Designing a minibinder against a DUF402 domain-containing protein

This site on a DUF402 domain-containing protein from Embleya poses a mixed chemical problem. A strand offers backbone hydrogen bonds, while hydrophobic side chains nearby sit among charged ones that are costly to bury without a partner. Structures and outcomes here are all computed, with nothing measured in a lab.

Target: MPSIRLNNDTAAMLAIWVEPWGTDHWMRPHEKFTLLTGDGPEPDPDDVPFDVVFHDEGVSVWVNGAYEATVHDESGAEVSCGHQRPLDVMRAWTESAEAAAVADRPYLTPEIREMARRHAEDMRRALTEAEAAAATGAEPVAEVETESTIPNGVDATAGH

Starting binder: MLARIFFMLFTPNGSSEFFEVVIVEENGKYILEVYDEEGELVAKAELTEEEVKEILKYVEQGNPSEPLVKLKRKVKKLVKR

Predicted structure:
Amino acid sequence: MPSIRLNNDTAAMLAIWVEPWGTDHWMRPHEKFTLLTGDGPEPDPDDVPFDVVFHDEGVSVWVNGAYEATVHDESGAEVSCGHQRPLDVMRAWTESAEAAAVADRPYLTPEIREMARRHAEDMRRALTEAEAAAATGAEPVAEVETESTIPNGVDATAGH
Amino acid sequence: MLARIFFMLFTPNGSSEFFEVVIVEENGKYILEVYDEEGELVAKAELTEEEVKEILKYVEQGNPSEPLVKLKRKVKKLVKR
């Protein structure tokens, strides 16, 4: 199964985005991460296992041909979505999510409005915990997923 | 309409984008339609019967994760073009 090594040989934090899941994993200067893939569809001979995109906000790794991918630090420990997300980034994203949740947008469906509201609440909760942890030198307890998906089929009721 | 799925997708610049993804049957074909948060149709794709069965399984059960990954990849590809 394919893997890719990521090495932040810079003096700054580097965000690694793993697609299509949309997860963010932050590398400190001089850290190395390994992205591992699990099972996937039959290989496409005209495709590559990883498509790497460099952009102003970091690096996005598109995983082709796998249904699962995991990111690991040098010790081999798995690092989850939001790993080492900087506090200033958490503040900016929380403020953005809260602004989106309260904006007067009458065209939004109730389902989207609830998604936006819940995301803003989760972001604020995680930021509060991270600020408290930073004040004491502790590690934050919870990390918030960047993306979500809610099924609402023909016979299904929108729920939690 | 066979299914509705709501996506909150995230851009690295810190903004969330919301989409309503709808599966419909038209003239014996299965169509995936992607609407942005303003209700505008921003993408369409024809689905095979097998793809529809997988998506409906995800909608009904919330599991397995493989159909969700396939769907998310397709939706992201459609809206980032």
């Amino acid at each position: 199964m394919p893997s890719i090594r990521l090495n932040n040989d810079t003096a700054a934090m580097l965000a690694i985005w793993v697609e299509p899941w949309g997860t963010d994993h932050w590398m400190r200067p001089h850290e190395k991460f390994t992205l591992l893939t699990g099972d996937g569809p039959e290989p496409d001979p005209d495709d590559v296992p990883f498509d790497v995109v460099f952009h102003d906000e970091g690096v996005s790794v598109w995983v082709n041909g796998a249904y699962e991918a995991t990111v690991h630090d040098e010790s081999g420990a798995e690092v989850s979505c939001g790993h080492q997300r900087p506090l200033d980034v958490m503040r900016a994203w929380t403020e953005s999510a809260e602004a989106a949740a309260v904006a007067d947008r009458p065209y939004l469906t109730p389902e989207i409005r609830e998604m936006a509201r819940r995301h803003a609440e989760d972001m604020r909760r995680a930021l509060t915990e991270a600020e408290a942890a930073a004040a004491t030198g502790a590690e934050p307890v919870a990390e918030v997923e960047t993306e979500s998906t809610i099924p609402n089929g023909v016979d299904a009721t929108a729920g939690h | 309409m066979l299914a509705r799925i709501f996506f909150m997708l995230f851009t690295p610049n810190g903004s969330s984008e919301f989409f309503e993804v709808v599966i419909v049957e038209e003239n014996g074909k299965y169509i995936l339609e992607v609407y942005d948060e303003e209700g505008e149709l921003v993408a369409k794709a024809e689905l095979t019967e097998e793809e529809v069965k997988e998506i409906l399984k995800y909608v009904e059960q919330g599991n397995p994760s493989e159909p969700l990954v396939k769907l998310k990849r397709k939706v992201k590809k459609l809206v980032k073009r």

The 81-residue binder pairs its first strand with target residues 147 to 152, with its second helix alongside. Each variant is made from the best design so far, the current lead. Mutated positions are always the binder's, and the residues they touch are the target's.

The first variant has F to N at position 10 and V to Y at 59. F10, in the first strand, touches W17, W93, T146 and E147, while V59, in the first helix, meets P151. The prediction is that this is probably a much worse binder. No reliable placement emerges, so lost hydrophobic packing and crowding by tyrosine are only guesses.

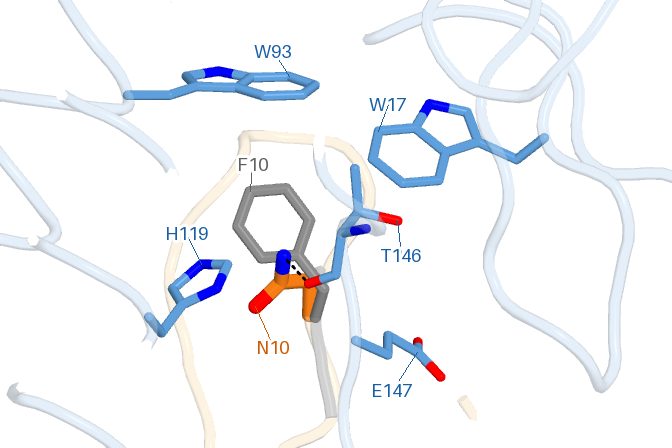
F to N at position 10 near target W17 and W93, with the old side chain gray, the new orange and target residues blue. Each close-up shows one of several predicted models, with close polar atoms joined by dashes; only those that persist from model to model count as bonds in the text.

Next come F to Y at position 7, M to E at 8 and F to W at 18. F7 touches T149, M8 meets H119 and E147, and second-strand F18 covers I112, M115 and A116. Computed against the lead, the set is strongly negative for binding. The complex cannot be modelled confidently, perhaps because the new glutamate repels target E147.

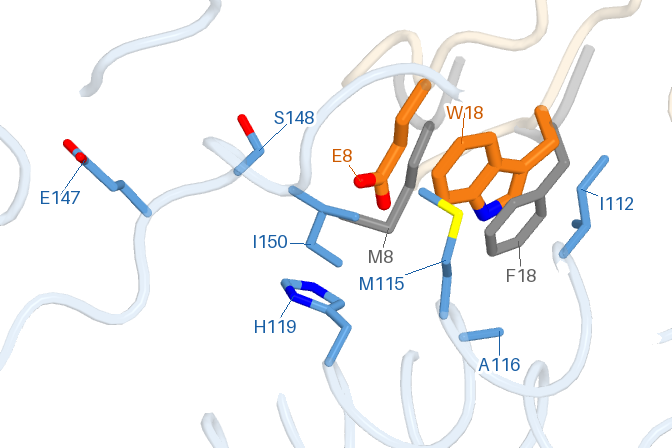
M to E at position 8 and F to W at 18, with target M115, H119 and E147.

Another variant combines R to S at position 4, F to W at 10 and E to M at 66. R4 forms a salt bridge with E111, F10 lies against W17 and W93, and E66 hydrogen-bonds to Y67. Carrying these, the modelled complex appears less stable than the lead. W10 additionally reaches A97 and M123, but that may not repay the lost salt bridge and Y67 hydrogen bond.

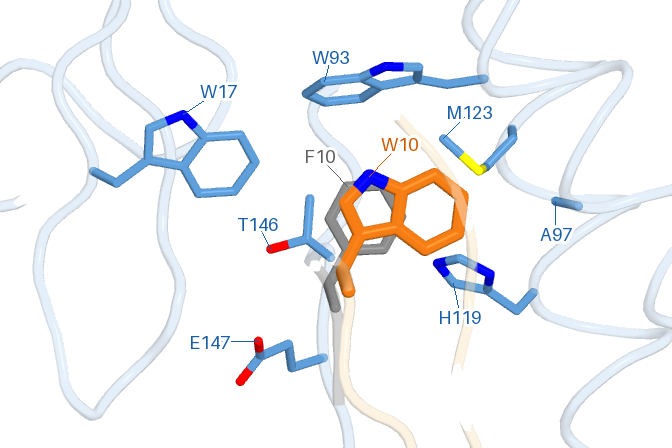
F to W at position 10, with target W17, W93 and M123.

L to K at position 9 comes with R to K at 73. L9 touches E147, and second-helix R73 hydrogen-bonds to the backbone of V63 and A66. This is probably a far weaker binder, as modelled. The binder sits differently, with both lysines merely grazing the target. Lysine may be unable to reproduce arginine's spread of hydrogen bonds.

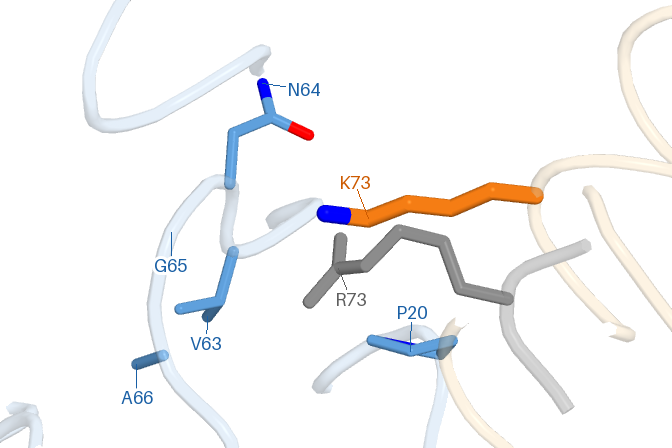
R to K at position 73, with target V63 and A66.

Now take F to Y at position 18 and S to E at 65. F18 rests on I112, M115 and A116, while second-helix S65 has no lasting contact. The computed outcome is positive for binding, and this becomes the current lead. Y18 keeps the same partners and E65 finds none, so the contacts do not explain the gain.

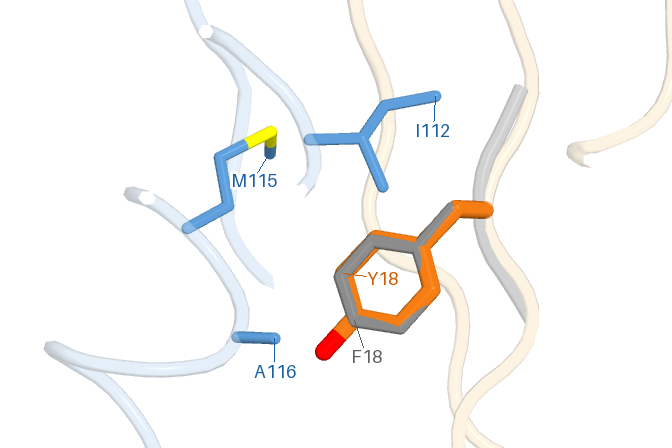
F to Y at position 18, with target I112, M115 and A116.

The next set is I to R at position 5, F to P at 6 and V to I at 59. I5 and V59 touch P151, while F6 contacts E111, I112 and M115 and pairs its backbone with I150. The predicted complex appears far less stable. Backbone bonds to I150 and N152 disappear, plausibly because proline lacks an amide hydrogen and disturbs strand pairing.

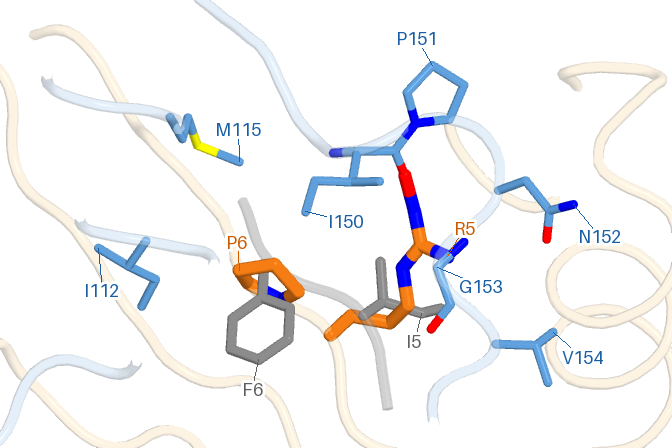
F to P at position 6 and I to R at 5, with target I150 and P151.

E to A at position 38 accompanies K to R at 76. Loop residue E38 touches Y107, and second-helix K76 bridges E19 and E147 while bonding to the P20 backbone. The model rates this as probably a much poorer binder. A38 still meets Y107, but R76 loses the E147 bridge and P20 hydrogen bond, suggesting that lysine's compact tip fits better.

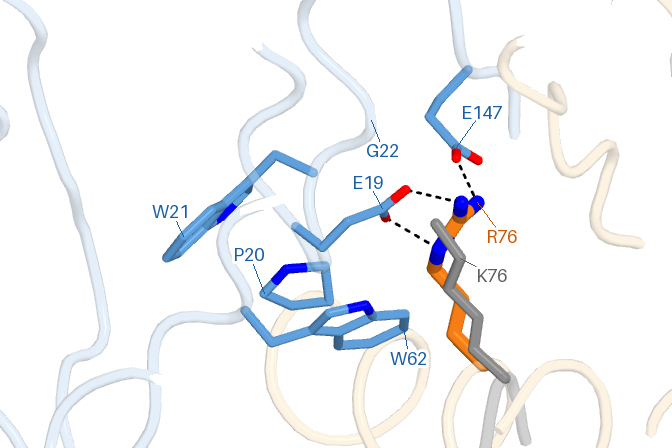
K to R at position 76, with target E19, P20 and E147.

Within the first strand, one variant has A to P at position 3, F to L at 6 and L to I at 9. A3 grazes V154, F6 lies on I112 and M115, and L9 meets E147. The calculation is sharply negative for binding. The binder docks differently, and none of the new residues holds a contact. A distorted strand or reduced packing could be responsible.

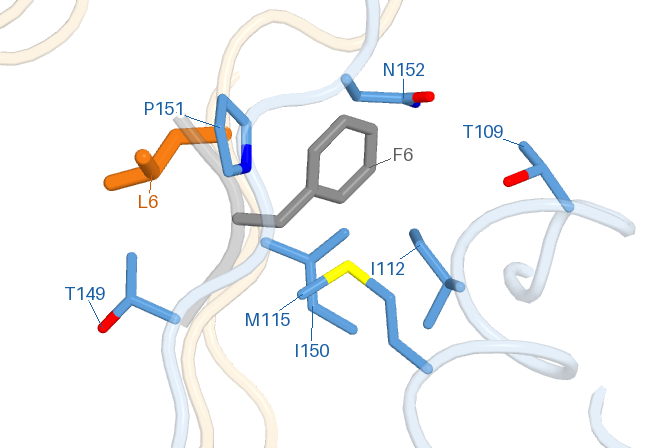
F to L at position 6, with target I112 and M115.

N to K at position 13 is paired with K to F at 70. Loop residue N13 touches E57, and second-helix K70 leans on Y67. With both, the modelled complex looks much less stable. K13 touches E57 without forming a salt bridge, F70 leaves Y67, and binder F10 loses its backbone bond to E147. The disturbance seems to spread into the strand.

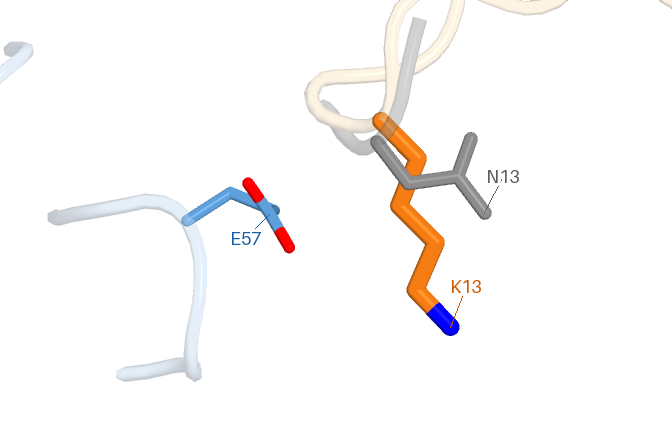
N to K at position 13, with target E57.

Where the first strand ends, the mutations are F to I at position 10, T to H at 11 and N to G at 13. F10 contacts W17, W93, T146 and E147, T11 has no regular partner, and N13 touches E57. The prediction is probably a better binder, and all three carry forward. I10 keeps only E147, including the backbone bond, H11 brushes W17, and the G13 backbone bonds to W93. Glycine's flexibility may allow that bond, though no mutation can be credited alone.

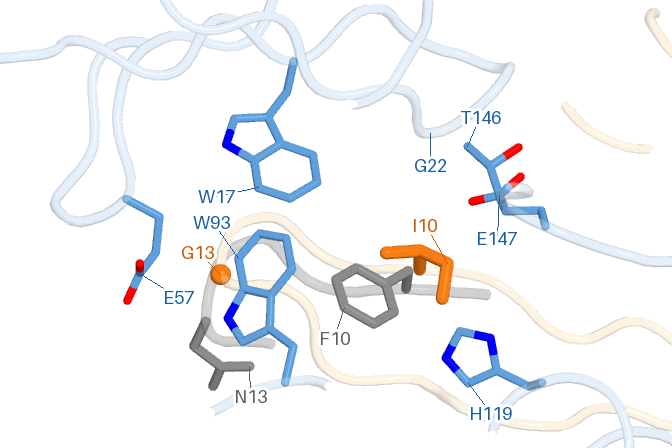
F to I at position 10 and N to G at 13, with target W93 and E147.

F to P at position 6 now joins E to D at 38 and E to K at 66. F6 covers T109, E111, I112, M115 and N152, E38 touches Y107, and E66 touches Y67. Computed against the new lead, the outcome is negative for binding. The binder shifts, P6 retains only I112, D38 hardly reaches Y107, and K66 stays on Y67. Lost strand pairing is again a likely contributor.

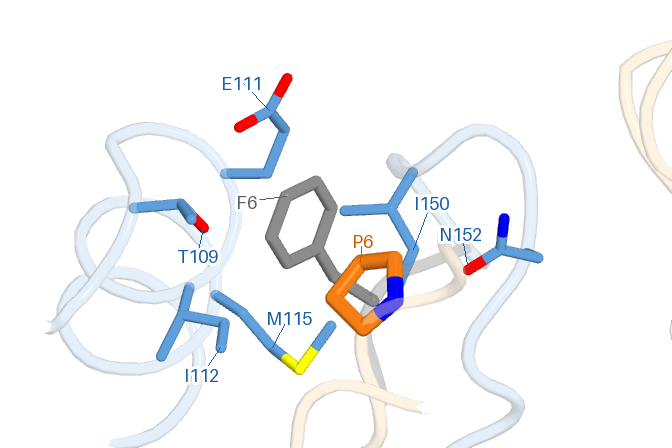
F to P at position 6, with target I112, M115 and I150.

Then come I to S at position 5, F to Y at 6 and P to K at 12. I5 touches P151, F6 sits on I112 and M115, and loop residue P12 meets W17, H55 and E57. The predicted complex appears far less stable. It has no dependable arrangement, possibly because all three mutations add polarity at packing positions.

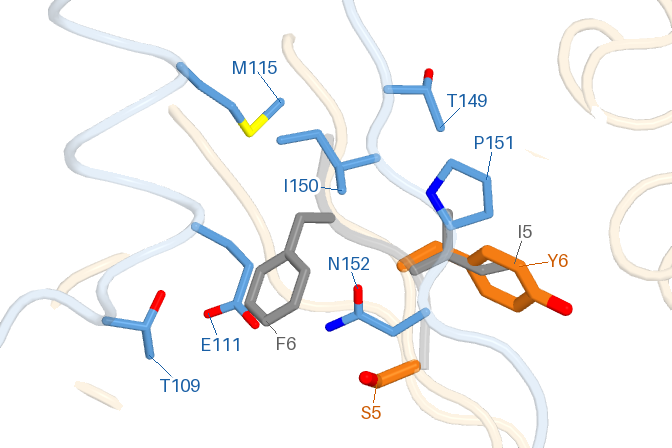
F to Y at position 6 and I to S at 5, overlaid on the earlier pose near target M115 and P151.

A related variant has F to P at position 6, E to D at 38 and E to N at 50. F6 pairs with I150, E38 touches Y107, and first-helix E50 has no steady partner. As modelled, it is probably a worse binder. The binder slips, losing backbone bonds to S148, I150 and N152, and D38 only skims Y107. This again fits proline interrupting the strand.

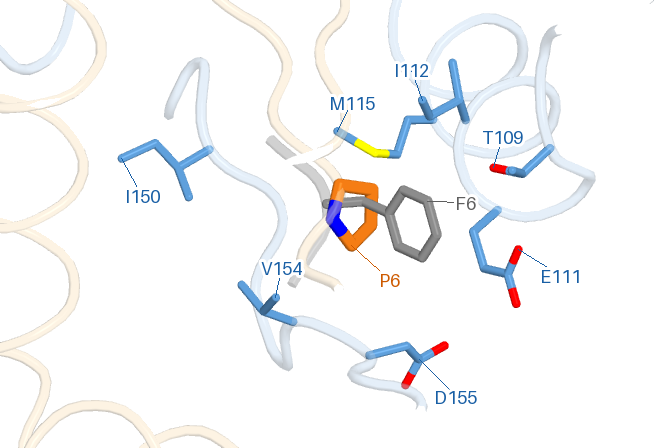
F to P at position 6, with target I112, I150 and V154.

Next are F to L at position 7, E to L at 20 and L to F at 56. F7 touches T149, second-strand E20 has no consistent contact, and first-helix L56 grazes V154. The computed effect on binding is strongly negative. No trustworthy complex results. The sparse original contacts explain little, though the binder's own packing may suffer.

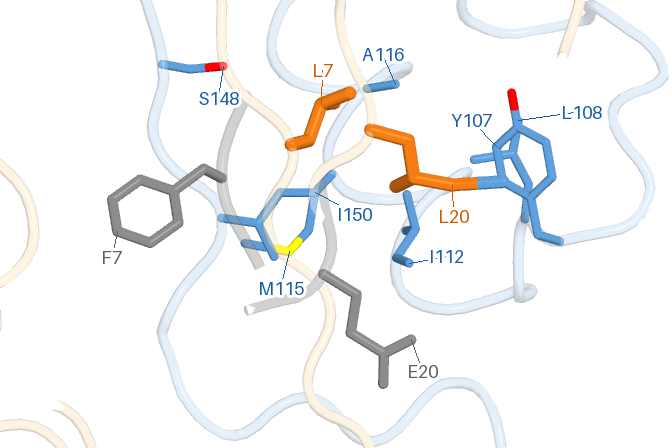
F to L at position 7 and E to L at 20, with target L108, I112 and I150.

Back in the first strand are A to H at position 3, M to I at 8 and L to F at 9. A3 grazes G153, M8 touches H119 and E147 and pairs with S148, and L9 meets E147. Carrying these, the modelled complex appears much less stable. H3 gains contacts from N152 to V154, but I8 loses the S148 backbone bond and F9 disengages. Gains near the strand's end apparently cannot offset losses further along.

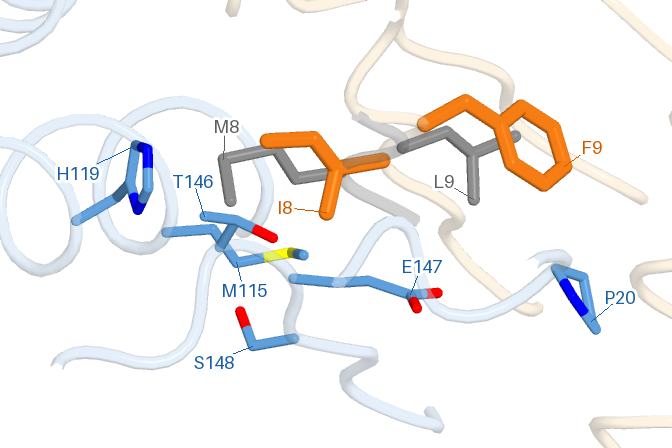
M to I at position 8 and L to F at 9, with target H119, E147 and S148.

Another set is M to Y at position 1, R to L at 4 and Y to Q at 18. M1 makes no lasting contact, R4 bridges to E111, and Y18 covers I112, M115 and A116. The prediction points to a much worse binder. Its placement is uncertain, plausibly because a salt bridge and aromatic packing are removed together.

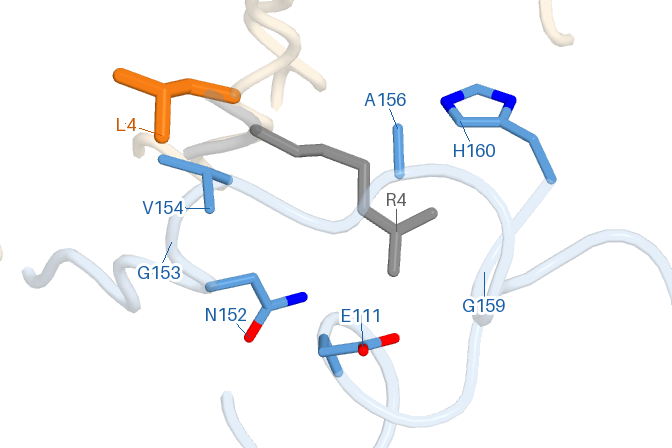
R to L at position 4, overlaid on the earlier pose near target E111 and N152.

The best design overall, predicted to bind better than the start and with a confidently modelled interface, carries F to I at position 10, T to H at 11, N to G at 13, F to Y at 18 and S to E at 65.

Final binder: MLARIFFMLIHPGGSSEYFEVVIVEENGKYILEVYDEEGELVAKAELTEEEVKEILKYVEQGNPEEPLVKLKRKVKKLVKR

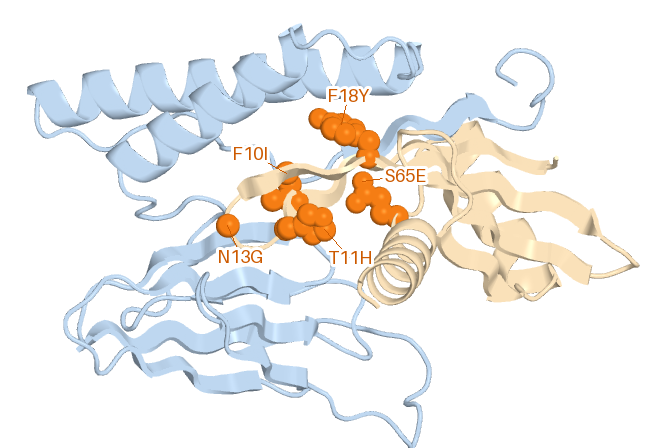
The final complex, with target pale blue, binder pale orange and side chains that differ from the start as orange spheres.

Since every variant combines mutations, preferences at single positions are inferences. The predictions favor an unbroken first strand paired with target residues 147 to 153, with hydrophobic binder residues I5, F6, F7, M8 and L9 retained. They favor binder F6 and an aromatic at 18 over target I112 and M115, and binder R4 beside target E111. Position 10 need not be aromatic, since isoleucine serves alongside H11, P12 and G13. In the second helix, they favor R73 for bonding to the target backbone and K76 between target E19 and E147. They disfavor proline at 6, polar replacements along the strand's hydrophobic stretch, and treating lysine and arginine as interchangeable.